Client: How does a nanobody grip a site that mixes greasy side chains, which favor burial, with charged ones, which need water or a partner? The target is the toluene tolerance protein from Colwelliaceae.

Target: MRTAFFLLLSVFSLSLAAQPTLTPKEVISQTGDKLFSRIAASQTELQKFPELMRNIVEEELMPAVDYRYAAFKILGKHVRKASKEQRIKFVNSMKHYLVRTYATALNQYKDQKVSYGQSKLSNSGKLASVDALISENGKPDIHLTFQMRQNRETGQWKAYDMIVEGISLLSSKQSEFNTRINKYGLDQVTIELAALNK

Starting nanobody: DVQLVESGGGLVQPGGSLRLSCAASGDTISNFIMGWYRQAPGKQRELVATIRPNGSTNYADSVKGRFTISRDNAKNTVYLQMNSLRPEDTAVYYCNAIRVSPGLLPPDYWGQGTLVTVSS

Folding the sequences together gives this model.
């Protein structure tokens, strides 16, 4: 029994060598394919209960989204002044806001198709971009770029920004929230964020 | 919301030229994909030309080399210069604006249309 156990440990040790991580493009494309396949398979349930799209978004899309990093970038200079509890509350409100926002948009999804294009890696190898197109017959393509970041501990790639026709979601939200936090304070803005799209 | 008003349509002979204008109000067009569509009698509406926020343009094959889309952000106006007009260009021409926003399904807006008739 002890000899067989050591042989099994040796086999498992070899199996754990250098596990390949998904590339930035593979994260985006596999997430998109799983998301839209699940939406298509769930159409009967979604017609009766559109709120179930929030579960699909949370389970299929949000694991590929670096919403904590995005939230801290949106806070910008206010991060240093925020307590740990204030940061956690803002991050959680941002996550739920993104779930509600994407679910609302995806419930209106019809004939659009998504295709994936070029990816580019930064010189450091820790940042990347992935191009995509939203296409609909008889309409111009919508050009997207996902800005991606690699987690140092896990090696996983996640998106922290989406650029739509040259307009950054992250920059737009940073500008909006910077003004509101200066005027109303972080706690009030966090409450408002938690209430958006409810 | 943005409101779009087209002008410049009319009757023109084959080989002639027209310049269509689309005046926008209620929002600035600098962050919109602006476009011209046309609908001939008994046909579906079709894309003619687009211009993106970065200034890049795209054209339907049937109008390449004859039509030019441009924009003037200061005047909040989009133009379609139509040269070497043919009878098959006869249609109602519509201005379209797609708001570039952070989201999966950007909303779009339509003008009322302007009639172009190409006839001898």
């Amino acid at each position: 029994m002890r000899t067989a156990f050591f042989l099994l440990l040796s086999v498992f040790s070899l199996s754990l060598a250098a596990q390949p991580t998904l590339t930035p493009k593979e994260v985006i494309s596999q997430t998109g394919d799983k998301l839209f396949s699940r939406i298509a398979a769930s159409q009967t349930e979604l017609q009766k209960f559109p709120e179930l799209m929030r579960n699909i978004v949370e389970e299929e899309l949000m694991p590929a989204v670096d919403y904590r990093y995005a939230a801290f970038k949106i806070l910008g200079k206010h991060v240093r002044k925020a307590s740990k509890e204030q940061r956690i509350k803002f991050v959680n409100s941002m996550k739920h806001y993104l779930v509600r926002t994407y679910a609302t948009a995806l419930n209106q999804y019809k004939d659009q198709k998504v295709s994936y294009g070029q990816s580019k890696l930064s010189n450091s190898g820790k940042l990347a971009s992935v191009d995509a197109l939203i296409s609909e017959n008889g309409k111009p393509d919508i050009h997207l770029t996902f800005q991606m970041r690699q987690n140092r501990e896990t090696g996983q790639w996640k998106a922290y920004d989406m650029i739509v026709e040259g307009i950054s979601l992250l920059s737009s939200k940073q500008s909006e929230f910077n003004t509101r936090i200066n005027k109303y304070g972080l706690d009030q803005v966090t409450i408002e964020l938690a209430a958006l799209n409810k | 919301d943005v409101q779009l008003v087209e002008s410049g349509g009319g009757l023109v002979q084959p080989g002639g030229s027209l310049r269509l204008s689309c005046a926008a109000s209620g929002d600035t067009i600098s962050n919109f994909i602006m476009g011209w569509y046309r609908q001939a009698p008994g046909k579906q509406r079709e894309l003619v030309a687009t211009i993106r926020p970065n200034g890049s343009t795209n054209y339907a094959d049937s109008v390449k080399g004859r039509f030019t889309i441009s924009r003037d952000n200061a005047k909040n106006t989009v133009y379609l210069q139509m040269n070497s007009l043919r009878p098959e260009d006869t249609a109602v021409y519509y201005c379209n604006a797609i708001r570039v926003s952070p989201g999966l399904l950007p909303p779009d807006y339509w003008g009322q249309g302007t009639l172009v008739t190409v006839s001898s």

Consultant: At the start, binder R52 in CDR2 forms a salt bridge with target E165 and hydrogen-bonds to target H143 and the D141 backbone, while CDR3 offers mostly nonpolar contacts. Numbering is sequential along each chain. Every structure and every gain, loss or tie here is computed, not measured.

Client: What would you expect I98V/S101K to do to binding?

Consultant: Probably weaken it greatly relative to the parent, meaning the best design so far. In the parent's CDR3, I98 rests on target P140 and I142, and S101 grazes target V164. The variant has no reliable pose, so neither mutation can be singled out.

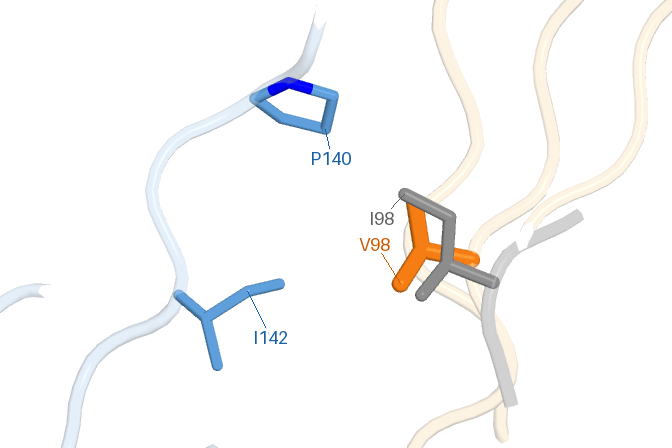
I98V beside target P140 and I142, with the old side chain gray, the new one orange and target residues blue. These views use one predicted model apiece and draw its polar contacts as dashes; the text goes by what most predictions agree on, which may be fewer bonds.

Client: Would N31L/I33F/I98L/D108I outcompete the parent?

Consultant: No, it is predicted to lose badly. In the parent, CDR1 residues N31 and I33 touch target I167 and E165, respectively, and D108 pairs with target K139. Isoleucine cannot keep that salt bridge, but with no trustworthy pose, any of the mutations could be responsible.

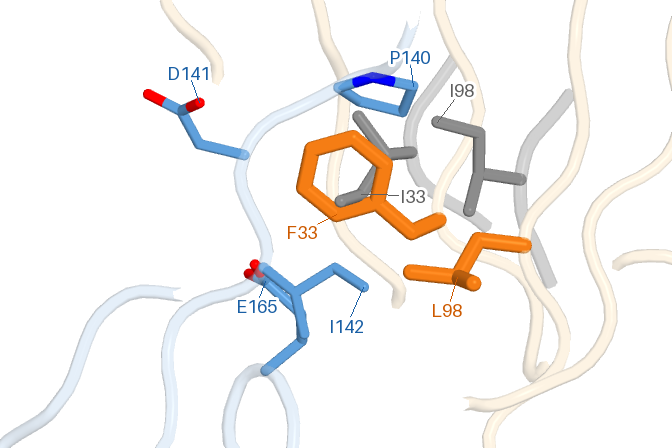
I33F and I98L near target P140, D141, I142 and E165.

Client: Would I33S/D108E be preferred over the parent?

Consultant: No, the parent is predicted to bind far better. Serine offers less surface to target E165, and glutamate lengthens the acid facing target K139. Either might matter, as the variant cannot be placed confidently.

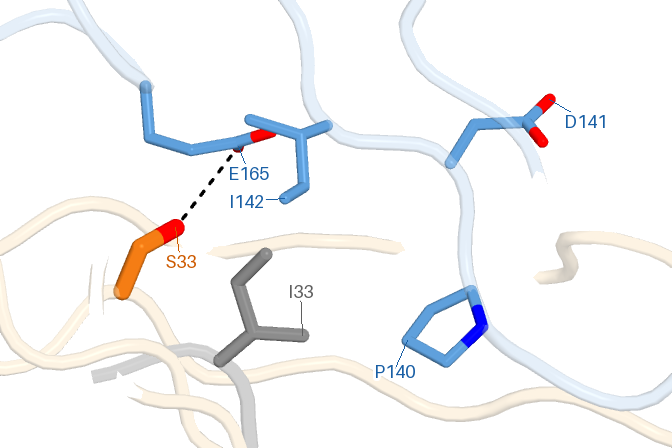
I33S with target P140, D141, I142 and E165.

Client: How should R52Y/D108G affect binding strength?

Consultant: It is expected to weaken it. The binder gives up the charges that pair with target E165 and K139, a plausible cause, although no dependable pose shows what replaces them.

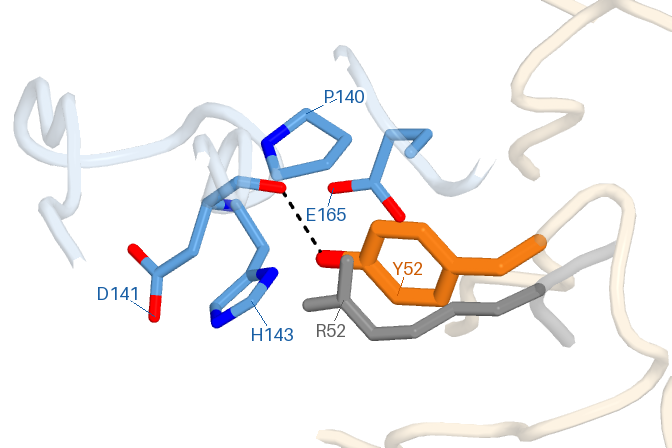
R52Y near target P140, D141, H143 and E165.

Client: Would R52L alone beat the parent?

Consultant: No, it is predicted to lose heavily, and its placement is uncertain. Leucine cannot reproduce arginine's polar bonds to target D141, H143 and E165, which suggests that this network matters.

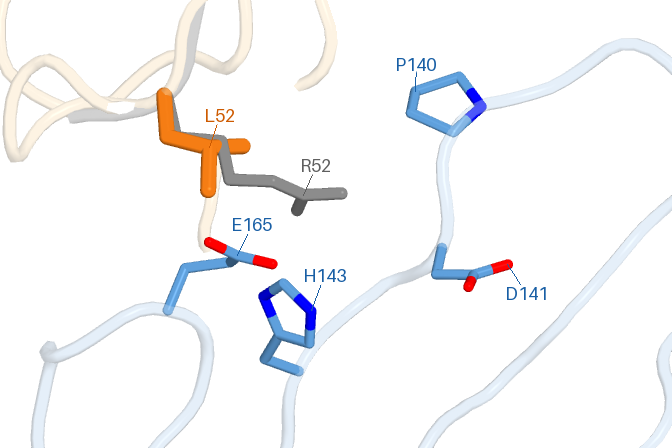
R52L laid onto the parent's pose, near target D141, H143 and E165.

Client: Is V100Y favored over the parent?

Consultant: No, modelled binding is far worse. Binder V100 in CDR3 nestles against target V164, E165 and I167. Tyrosine may be too bulky there, though no convincing pose emerges to confirm it.

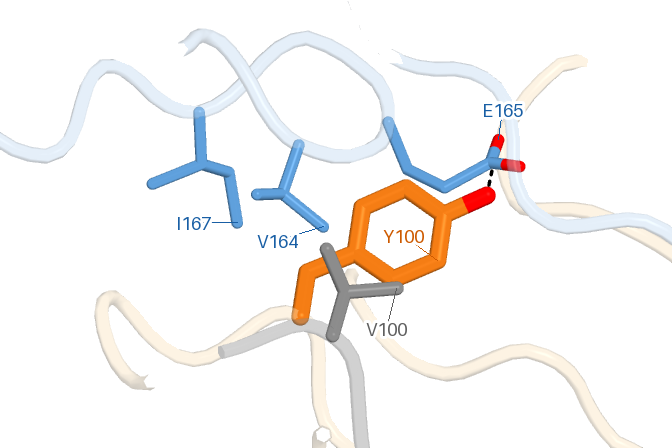
V100Y beside target V164, E165 and I167.

Client: What do you expect from I33A/L105K?

Consultant: Much weaker predicted binding. Alanine trims the side chain touching target E165, while lysine puts a charge where binder L105 meets target Y109. Without a settled pose, their effects cannot be separated.

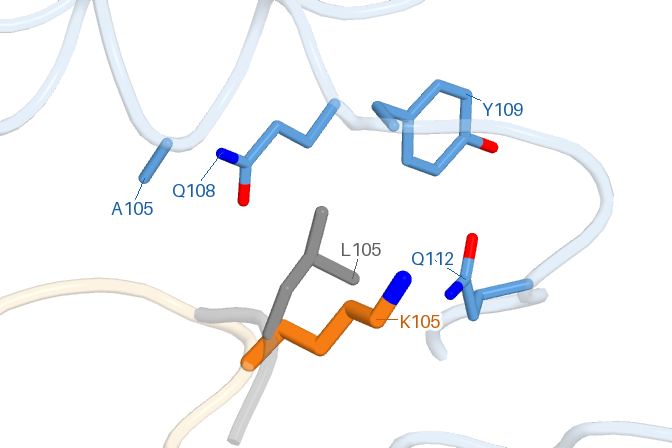
L105K near target A105, Q108, Y109 and Q112.

Client: Would G103F outcompete the parent?

Consultant: Yes, it is predicted to. This CDR3 glycine only skims target M162 and V164, whereas phenylalanine lies against the target's helical residues Y97, T101, L169 and K173. The ring probably buries surface that glycine leaves uncovered. G103F is carried forward.

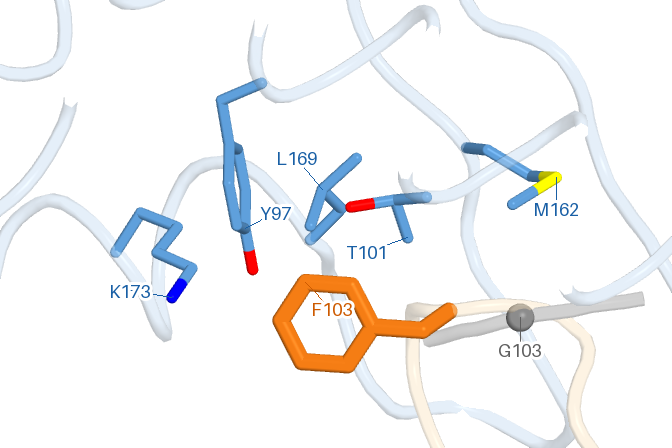
G103F among target Y97, T101, M162, L169 and K173.

Client: Would V100Y/F103Y be preferred over this new parent?

Consultant: No, the parent is computed to bind far better. The variant adds a hydroxyl to the ring facing target Y97 and T101, and has no credible pose. V100Y is harmful on its own earlier, so F103Y need not be at fault.

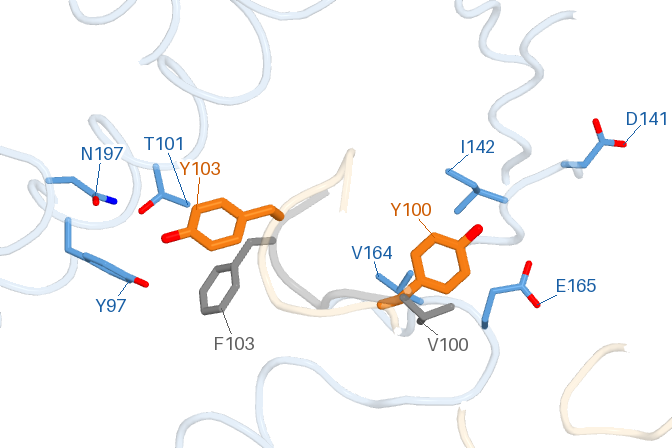
V100Y/F103Y with target Y97, T101, I142, V164 and E165.

Client: What would I98L/L105Q do to binding, if anything?

Consultant: Probably nothing much, by prediction. Binder L98 touches target P140 more lightly than isoleucine does, and Q105 brushes target Q108 much as leucine does. Little contact seems to be at stake, and the parent stays.

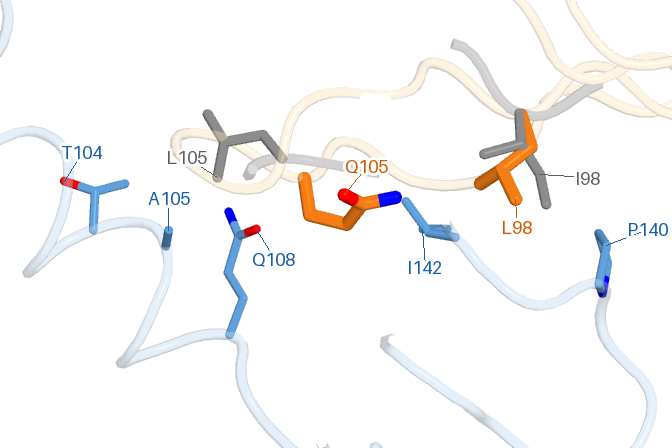
I98L/L105Q near target A105, Q108, P140 and I142.

Client: Would L105Q/P106K win against the parent?

Consultant: Yes, it is expected to. Binder P106 has no steady contact, but lysine lies along target Y109 and I142 and forms a salt bridge with target E136. Binder Q105 touches only lightly. The binder's P102 backbone gains a hydrogen bond to target Y102, while framework Y37 loses its bond to the target's G138 backbone. Lysine's contacts could explain the gain, but it is not tested alone. Both mutations are kept.

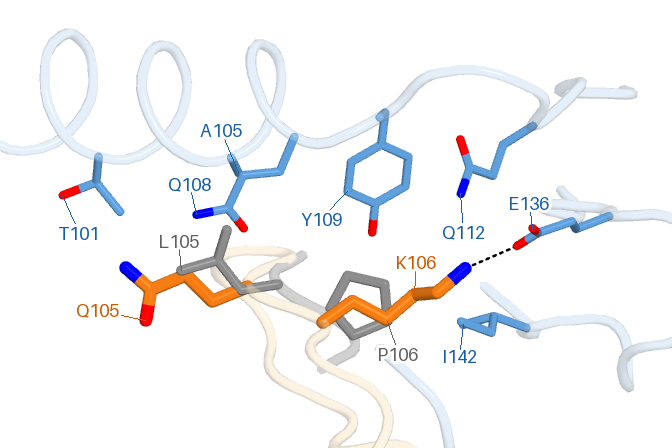
L105Q/P106K with target A105, Q108, Y109, E136 and I142.

Client: Would S30R/N58K/R99F/P107Y engage the target better than the parent?

Consultant: Yes, predicted binding is far better. None of the replaced residues has a steady target contact, and among the new ones only F99 does, against target I167. Binder R52 gains a hydrogen bond to target H143, binder F103 reaches target L98, and binder V100 trades target E165 for I142. The contacts cannot apportion the credit, and all four mutations join the parent.

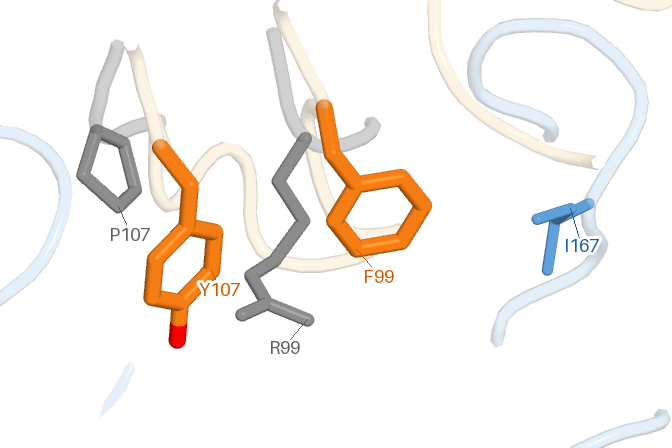
R99F and P107Y with target I167.

Client: What effect would you expect from I33T/R52L/V100I/L104T?

Consultant: A large drop in predicted binding. The R52 network goes, and threonine replaces binder L104, which now sits among target Y102, Y109, I134, L144 and M162. Both are plausible costs, but the variant's pose is too uncertain to tell.

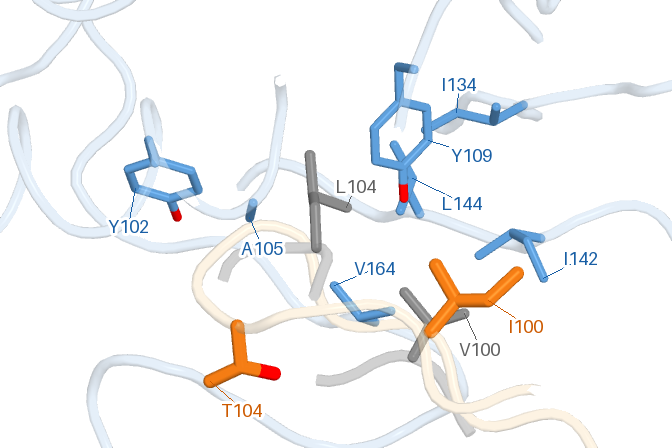
L104T and V100I laid onto the parent's pose, near target Y102, Y109, I134, L144 and V164.

Client: Would I98N/S101T/P102K/F103K outcompete the parent?

Consultant: No, it is predicted to fall far behind. Binder N98 still meets target P140, and T101 has no steady partner. Binder position 102 leaves target I167, S168 and L169 for S172, while K103 merely grazes target T101 and A105. Lysines seem poor substitutes for that nonpolar packing.

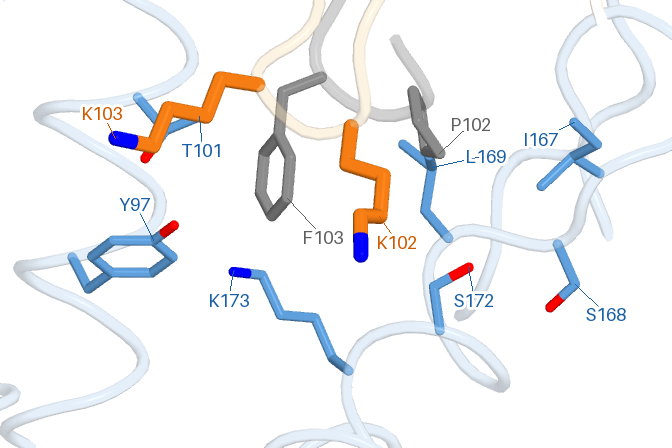
P102K and F103K near target Y97, T101, I167, L169 and S172.

Client: Is L104Y preferable to the parent?

Consultant: No, the parent's modelled binding is far stronger. Tyrosine touches target I134, I142 and L144, but loses leucine's contacts with target Y102, Y109 and M162. Hydrogen bonds from binder R52, P102 and K106 to target H143, Y102 and Q108, respectively, also vanish, suggesting that the larger ring unseats the loop.

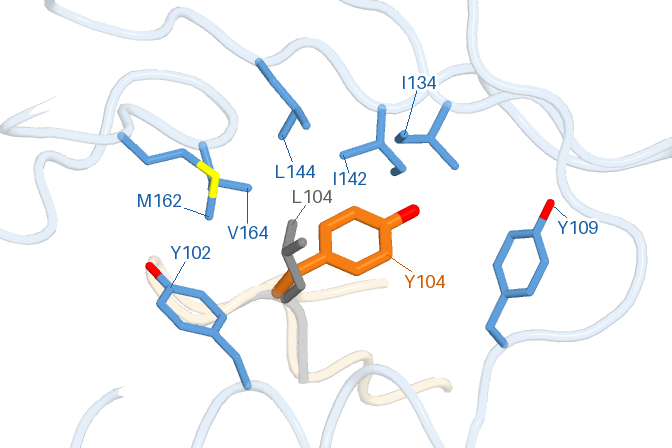
L104Y among target Y102, Y109, I134, I142, L144 and M162.

Client: How would L104P/Q105F change binding?

Consultant: It is expected to weaken it sharply. Binder P104 reaches only target Y102 and A105, abandoning most of leucine's cluster. Binder Q105 touches target A105 and hydrogen-bonds to target Q108, whereas phenylalanine finds no lasting partner. Either loss could contribute.

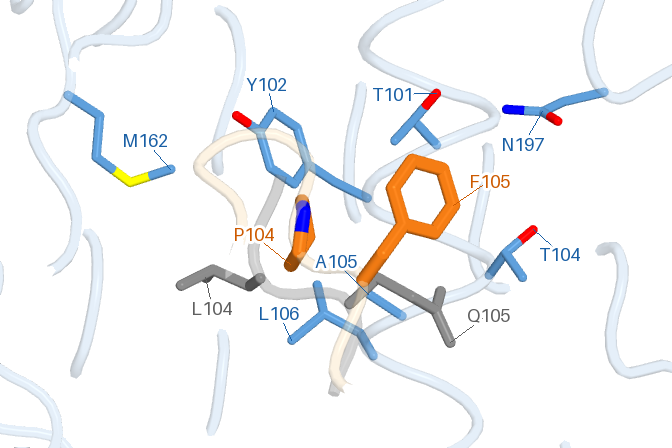
L104P/Q105F near target T101, Y102, A105 and M162.

Client: Would T50L beat the parent?

Consultant: Plausibly not; they are predicted to be evenly matched. Either side chain at this CDR2 position rests on target P140, so extra bulk appears to add little, and binder L104 loses contact with target Y102. The parent is retained.

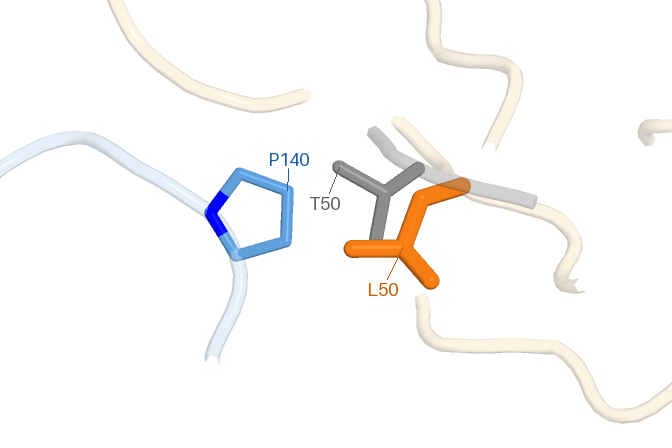
T50L beside target P140.

Client: Which design comes out best overall?

Consultant: The one carrying S30R/N58K/R99F/G103F/L105Q/P106K/P107Y, predicted to bind far better than the start.

Its sequence: DVQLVESGGGLVQPGGSLRLSCAASGDTIRNFIMGWYRQAPGKQRELVATIRPNGSTKYADSVKGRFTISRDNAKNTVYLQMNSLRPEDTAVYYCNAIFVSPFLQKYDYWGQGTLVTVSS

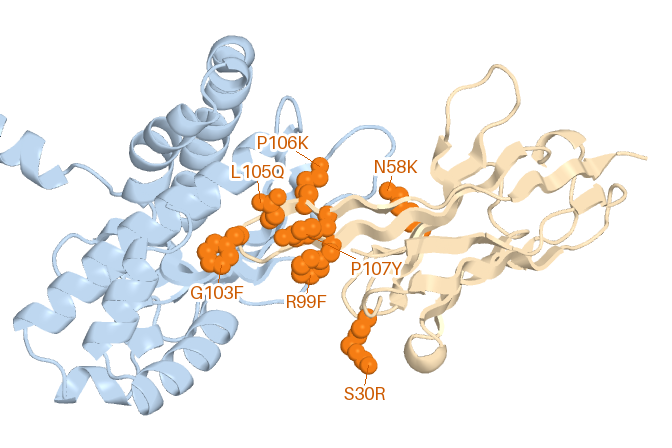
The final complex, with the target pale blue, the binder pale orange and side chains that differ from the start as orange spheres.

Client: So what does this target want from a binder?

Consultant: The predictions favor a closely fitted, nonpolar CDR3. Binder F103 supplies an aromatic ring against the target's helices, the only gain traced to a single mutation. Binder L104 fits among target Y102, Y109, I134, L144 and M162, compact V100 meets target I142 and V164, and binder F99 and P102 cover target I167.

Around that core, they favor matched polar partners: binder R52 with target D141, H143 and E165, binder K106 with target E136, and binder D108 with target K139, though only R52 is tested alone. Binder positions 50 and 105 tolerate some change. The predictions argue against removing the arginine at binder position 52, putting tyrosine at 100 or 104, and, less certainly, placing lysines at 102 and 103.